Substitutions in a minibinder against a Nudix hydrolase domain-containing protein

The target is a Nudix hydrolase domain-containing protein from Actinomycetes, or possibly one domain of it.

Target sequence: MVHSGPDLLTLAAAYADAHLAQAEYDNARAWLEHARQDRMDPLSAEVWVLDSTFQHVLLVKHRWRGWVPPGGRIEPGETPRTAARRELFEETGVTAELLDVPAAVSVRSYRPDWSPTLGLSYAAVIDISIPLIGEAHQPAAWLPLTQHWQSTFPDDRPRIRRFTEQLARVRSGSTR

Starting binder sequence: MSALDSLTPEQLEVLKKFAEEIVKSFKERGAYSPDSGDKLYDPLKDAAAAYFPDDDFDEDALREIIRRVMARQ

Predicted complex (target, then binder):
């Protein structure tokens, strides 16, 4: 029996984190109910890295997607969180603790010719002064959340802003 | 008759591993407690259905697997 989709570890962790995610987009949980492991394209993981003032997000300039959060395919043997940390480091040089609760789960087509697949977005908060080391031809930069950026995923900005506002409210004090 | 009697040995082994990894994920996220059984069901059910798309698992069997995995925590 050969399974070409995500391995058992990846699948279990992704399904757990999809159910734990703070925000659900694209009816992602309904997508999970009908998905088949042997027909899944690779799952995706990314990190919404915010600065301590909650005014900027760390993005990378993808050659055809535009500005996107650091992220990529989850590789065999990885959990989504492990993949997210690996991609963040590879693309920006940053090592950061990810927040416990995944920020979002979504379902997207990462190329026009690909079927949609599950994506998990984690979050981190770091000092904006930490040096960035971007990949050749894919610069990493802090972009203000108040300004639009070019991306094939125009919903990223409002989704990240919503999460950031919720996080800022929690960190400024307990809600009653 | 045990709720698990409907499972092959291979199904039982994989479903136990799923439940163990899901519990591990919940613990790592600070979301696990002795009361988590109901929250673990949907991710287990969905992962089981994705991995074994031609099989149908009784809810009682999946919940018994969760109960046994949680009892070992």
């Amino acid at each position: 029996m050969v399974h070409s989709g995500p391995d058992l570890l990846t699948l279990a962790a992704a399904y757990a984190d999809a159910h734990l995610a703070q925000a659900e987009y694209d009816n992602a949980r309904a997508w999970l109910e009908h998905a088949r492991q042997d027909r899944m394209d690779p799952l995706s993981a990314e990190v919404w890295v915010l600065d301590s003032t909650f005014q900027h997000v760390l993005l990378v300039k993808h050659r055809w997607r535009g500005w996107v959060p650091p992220g990529g395919r989850i590789e065999p043997g990885e959990t989504p969180r492990t993949a997210a940390r690996r991609e963040l480091f590879e693309e920006t040089g940053v090592t950061a603790e990810l927040l416990d609760v995944p920020a979002a789960v979504s379902v997207r087509s990462y190329r026009p010719d690909w079927s949609p697949t599950l994506g998990l977005s984690y979050a981190a908060v770091i000092d904006i002064s930490i040096p960035l080391i971007g990949e050749a031809h894919q610069p990493a930069a802090w972009l203000p959340l108040t300004q639009h950026w070019q991306s094939t995923f125009p919903d990223d900005r409002p989704r990240i802003r919503r999460f950031t506002e919720q996080l800022a409210r929690v960190r400024s004090g307990s809600t009653r | 008759m045990s709720a698990l009697d409907s499972l092959t040995p291979e199904q039982l082994e994989v479903l136990k591993k799923f439940a163990e990894e899901i519990v591990k994920s919940f613990k790592e996220r600070g979301a696990y407690s002795p009361d988590s059984g109901d929250k673990l069901y949907d991710p287990l059910k969905d992962a089981a259905a994705a991995y074994f798309p031609d099989d149908d698992f009784d809810e009682d069997a999946l919940r018994e697997i969760i109960r046994r995995v949680m009892a070992r925590q």

All structures and effects on binding described here are computed rather than measured, so they may be mistaken.

1. The first design makes the substitution A50E in helix 2 of the starting binder. A50 rests against target Y15, and its backbone forms a hydrogen bond with the backbone of target Q37. The change is predicted to diminish binding greatly, and the starting design remains the running best. No reliable bound arrangement emerges, perhaps because a long, charged glutamate cannot fit where the two backbones come so close.

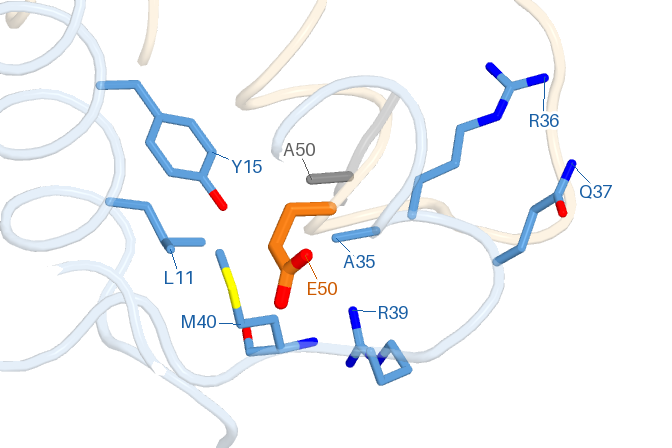
A50E near target Y15, R36 and Q37, with the old side chain in gray, the new one in orange and target residues in blue. These views use one predicted model apiece and draw its polar contacts as dashes; a bond that most other predictions lack is treated as absent in the text.

2. P43Q replaces a helix 2 proline that lies against target H19. Predicted affinity is far lower than for the starting design, and the substitution is dropped. The binder's placement becomes uncertain, so new contacts cannot be assigned. A flexible, polar glutamine may suit this spot less well than a compact side chain.

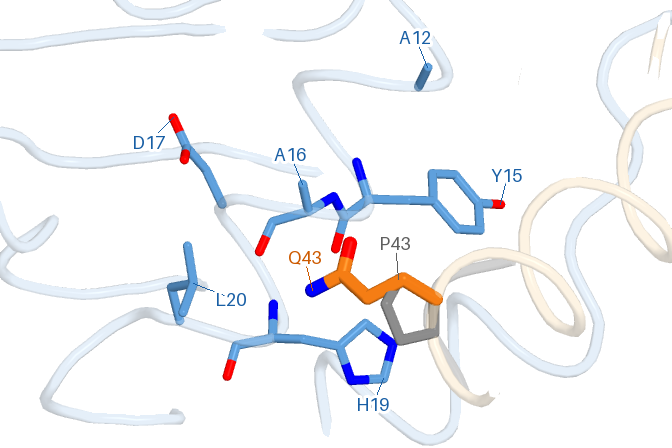
P43Q laid onto the earlier design's pose, near target Y15, A16, H19 and L20.

3. This design pairs P43Q with E28R in helix 1. Binder E28 only grazes target D100, while P43 touches target H19. The pair underperforms the running best in silico by a wide margin. The binder shifts, with Q43 on target H19 and R28 against target D100 and the like-charged R81. Binder V14, F18 and E21 gain target L8, Y15 and A13 respectively, but E21 loses target L9, and binder I22 loses target A12 and A16. Repulsion may contribute, although P43Q fares badly even alone.

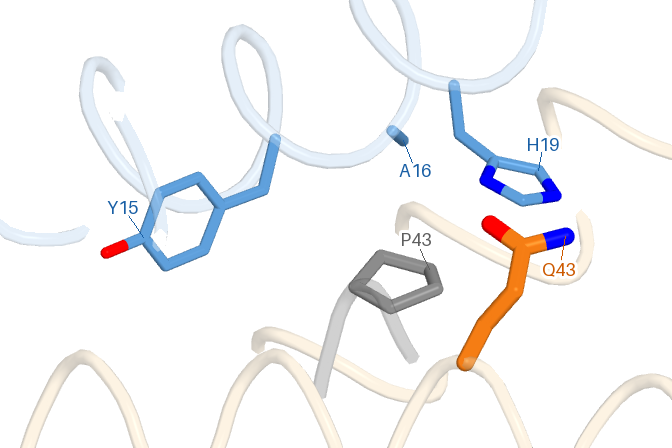
P43Q with target Y15, A16 and H19.

4. Y51H changes a helix 2 tyrosine that contacts target H3, L11 and Q37. The substitution is predicted to be harmful and is not kept. H51 touches target L8 and Q37 and forms a hydrogen bond to the latter, but no longer reaches H3 or L11. The new bond apparently does not make up for the packing of the larger ring.

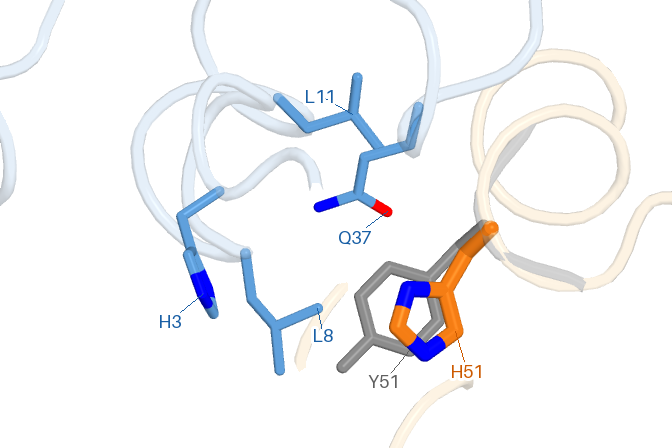
Y51H with target H3, L8, L11 and Q37.

5. A50N puts a neutral amide in place of the binder alanine beside target Y15 and Q37. Predicted affinity falls far below that of the starting design, which stays the running best. The complex cannot be modelled with confidence. Because asparagine is uncharged, size or polarity is a likelier shared explanation for A50N and A50E than charge.

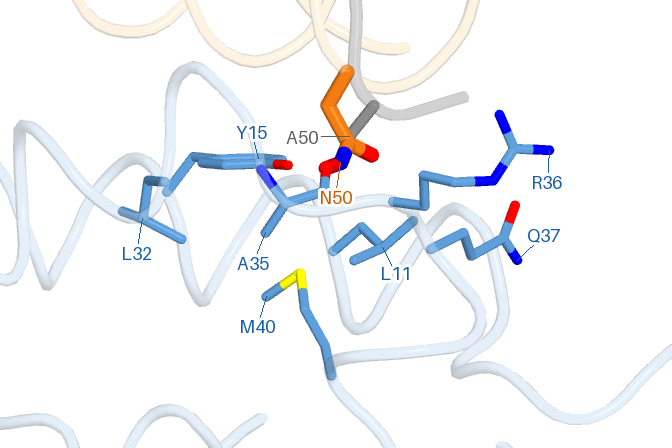
A50N with target Y15, A35, R36 and Q37.

6. F18N and A50K are made together. Binder F18, in helix 1, sits among target L8, L11 and A12, and A50 adjoins target Y15 and Q37. The combination is predicted to be very harmful and is set aside. It yields no dependable binding geometry. Asparagine probably gives up hydrophobic packing while lysine crowds the backbone contact, but their effects cannot be separated.

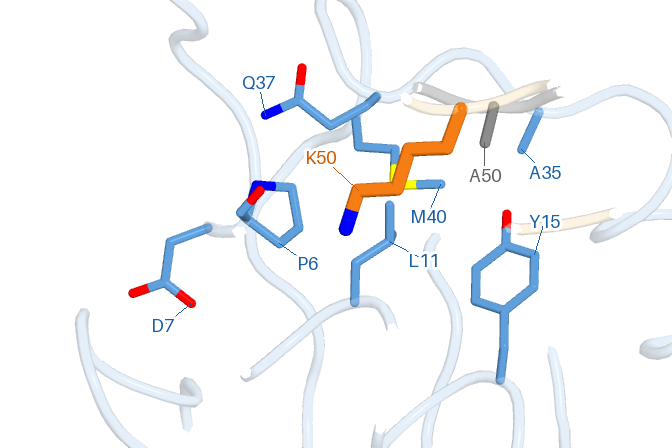
A50K laid onto the earlier design's pose, near target L11, Y15 and Q37.

7. The next design combines F26W with A50Q. Binder F26, in helix 1, covers target A16 and L20, while A50 meets target Y15 and Q37. In silico, this design greatly underperforms the running best. Its position on the target is unresolved. The other substitutions at position 50 suggest that glutamine could be enough to cause this, so little can be concluded about tryptophan at 26.

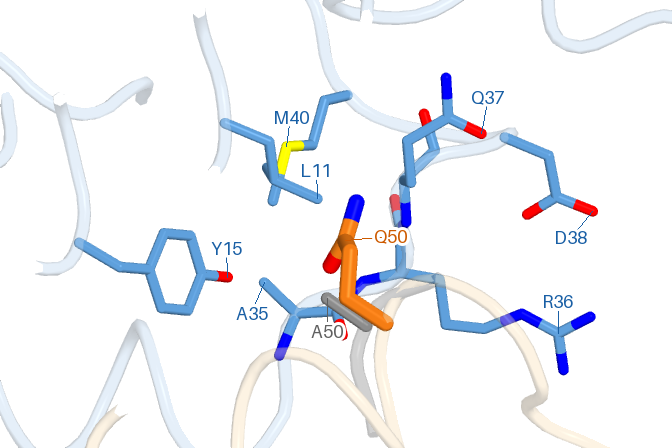
A50Q laid onto the earlier design's pose, near target Y15, R36 and Q37.

8. A50F introduces an aromatic ring where the binder's alanine touches target Y15 and pairs with the backbone of target Q37. It is predicted to diminish binding sharply, and alanine stays. Once more, no convincing complex forms in the model. With acidic, neutral polar and hydrophobic single replacements all faring badly, lack of room is the simplest inference.

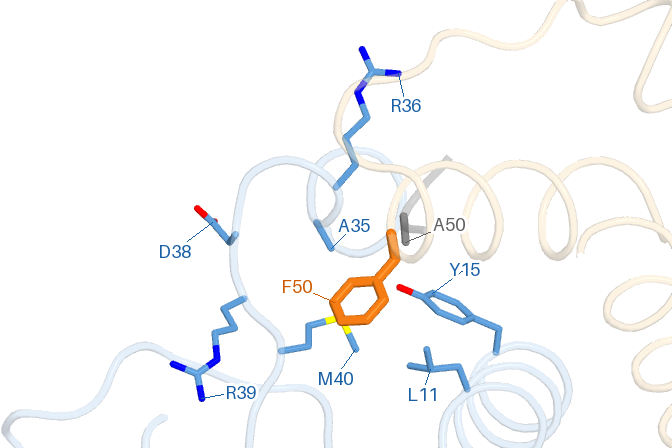
A50F with target L11, Y15, A35 and M40.

9. E21V replaces a helix 1 glutamate that lies on target L9 and A12. Predicted affinity is higher, and this design becomes the running best. V21 keeps both contacts and adds target A13. Elsewhere, binder V14 gains target L8, while binder I22 loses target A12. Valine probably suits this leucine and alanine surface because it supplies nonpolar packing without the cost of partly burying a charge.

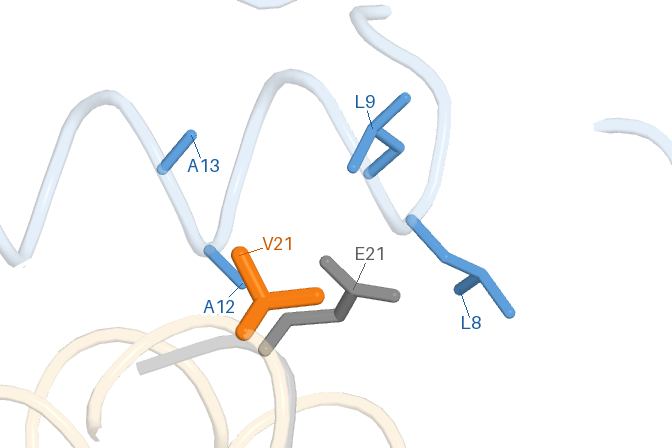
E21V with target L8, L9, A12 and A13.

10. V21A shortens the binder valine that now touches target L9, A12 and A13. The substitution is predicted to be strongly harmful, so valine is retained. A21 reaches only target L9. The target's alanines have very short side chains, and the binder likely has to supply the bulk that closes the gap.

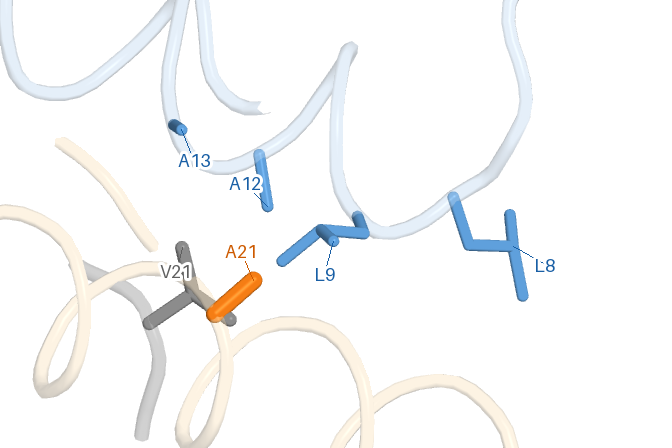
V21A with target L8, L9, A12 and A13.

11. R29L alters a helix 1 arginine that contacts target L20 and D100 in the running best. Predicted affinity is much lower, and arginine stays. L29 preserves both contacts and adds target P102, so the packing does not explain the loss. Binder R29 forms a salt bridge with target D17 in the starting model, which suggests a role for charge, although that bridge is not seen in the running best.

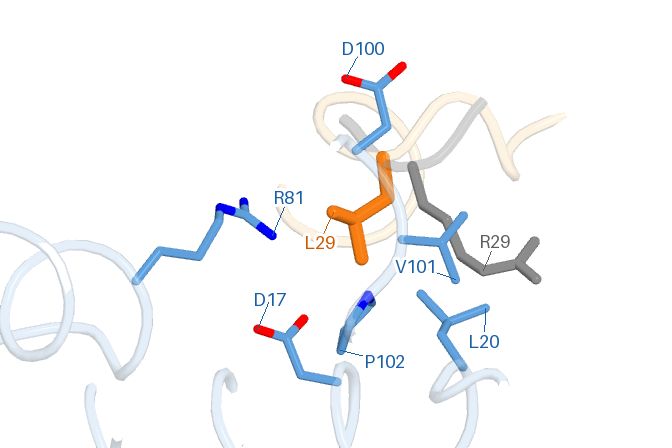
R29L with target D17, L20, R81, D100 and P102.

12. F18Y and V21Y place two tyrosines in helix 1. Binder F18 contacts target L8, L11 and A12, and binder V21 contacts target L9, A12 and A13. The design underperforms heavily in silico and is not carried forward. The model cannot place it securely on the target. A buried hydroxyl at 18, excess bulk at 21, or both could be responsible.

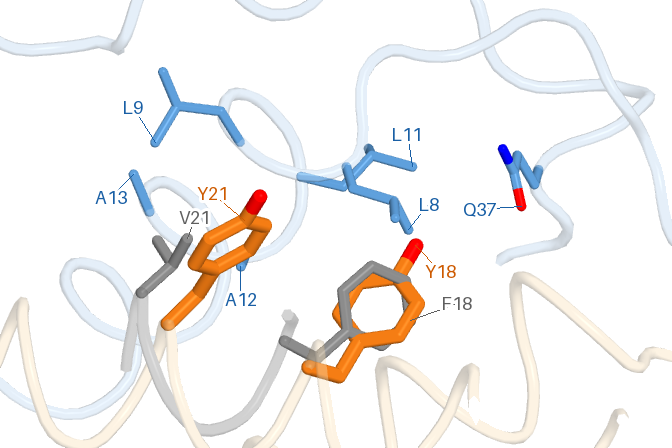
F18Y and V21Y with target L8, L9, L11, A12 and A13.

13. K16T exchanges a lysine in the binder's helix 1 that has no consistent contact with the target. The substitution is predicted to boost binding and joins E21V in the running best. T16 also makes no lasting contact, but binder I22 regains target A12. A small adjustment of the helix is possible, though the contacts offer no direct explanation.

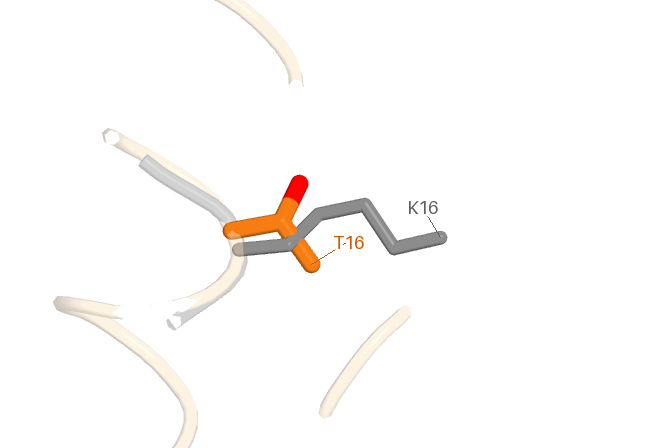
K16T, with no target residue near enough to be drawn.

14. S25T in helix 1 comes with I66V in helix 3. Binder S25 only brushes target A13, A16, D17 and L20, and I66 has no stable contact with the target. Together they are predicted to be helpful, and both enter the running best. T25 settles against target A16, while V66 stays out of the interface. Binder A31, in a loop, gains target L20, and binder P43 gains target Y15. Threonine's extra methyl group may fill a small gap, but neither substitution is tested alone, so the credit belongs to the pair.

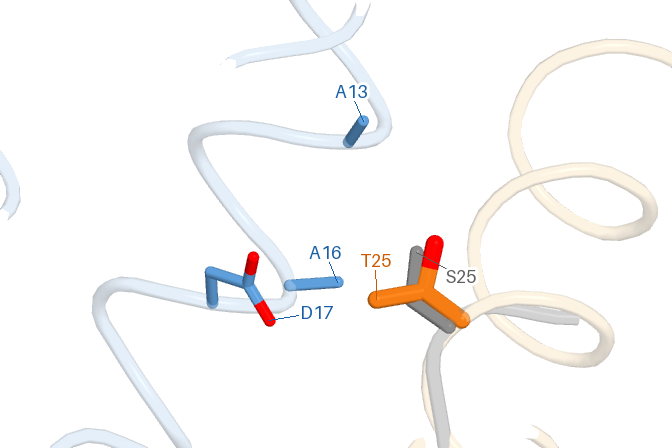
S25T with target A13, A16 and D17.

15. P43A replaces the helix 2 proline, which now touches target Y15 and H19. The change is predicted to be harmless but brings no clear gain, so the running best keeps proline. A43 retains the H19 contact and loses Y15. Set beside P43Q, this suggests that a compact, nonpolar side chain matters more here than the proline ring itself.

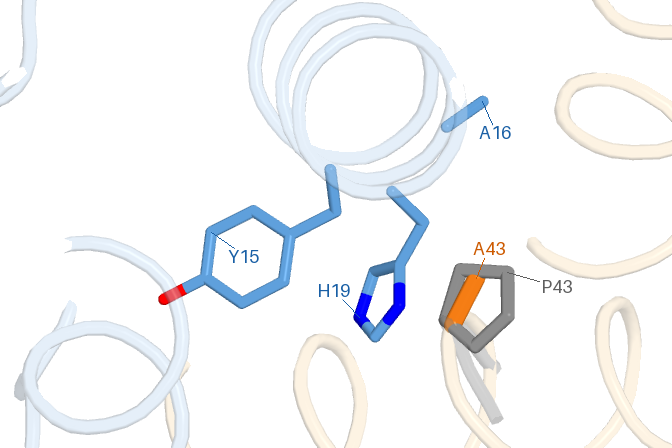
P43A with target Y15, A16 and H19.

The best design overall is design 14, which carries K16T, E21V, S25T and I66V. Its predicted affinity is far higher than that of the starting design, and its interface is modelled with confidence.

Final binder sequence: MSALDSLTPEQLEVLTKFAEVIVKTFKERGAYSPDSGDKLYDPLKDAAAAYFPDDDFDEDALREIVRRVMARQ

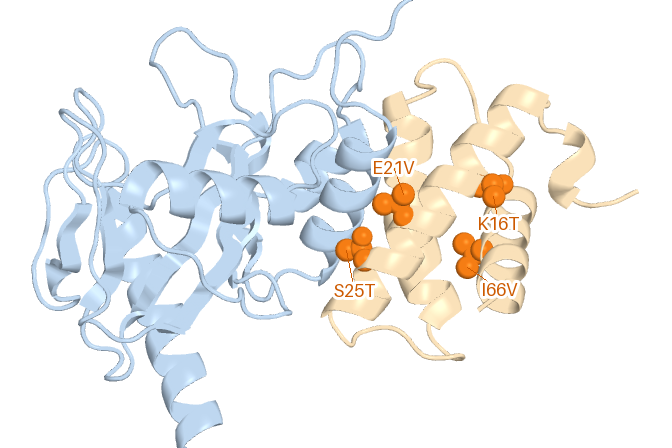
The whole final complex, with the target in pale blue, the binder in pale orange and side chains that differ from the start as orange spheres.

Against this target, the predictions favor a largely nonpolar face on binder helix 1, matched to target L8, L9, L11, A12, A13, A16 and L20. Binder V14, F18, V21, I22, T25 and F26 form that face. At position 21, valine is preferred to charged glutamate or tiny alanine. Threonine at 25 is favored in combination with V66, and threonine at 16 appears to help indirectly. Keeping F18 and F26 is prudent, although they are replaced only alongside other substitutions. At 29, arginine is strongly preferred to leucine. In the final model it forms a salt bridge with target D17 and a hydrogen bond to the backbone of target D100, despite lying near target R81.

On helix 2, the predictions favor small side chains around target Y15 and H19. Binder position 43 accepts proline or alanine, and position 50 calls for alanine, whose backbone bonds to that of target Q37. Tyrosine is preferred to histidine at 51, where it spans target H3, L8, L11 and Q37. Binder D46, with its hydrogen bond to target H19, also contributes, as do A47 and the loop residues A31 and P53, but none of these is varied. The clearest things to avoid are a larger residue at 50, glutamine at 43, alanine at 21 and leucine at 29.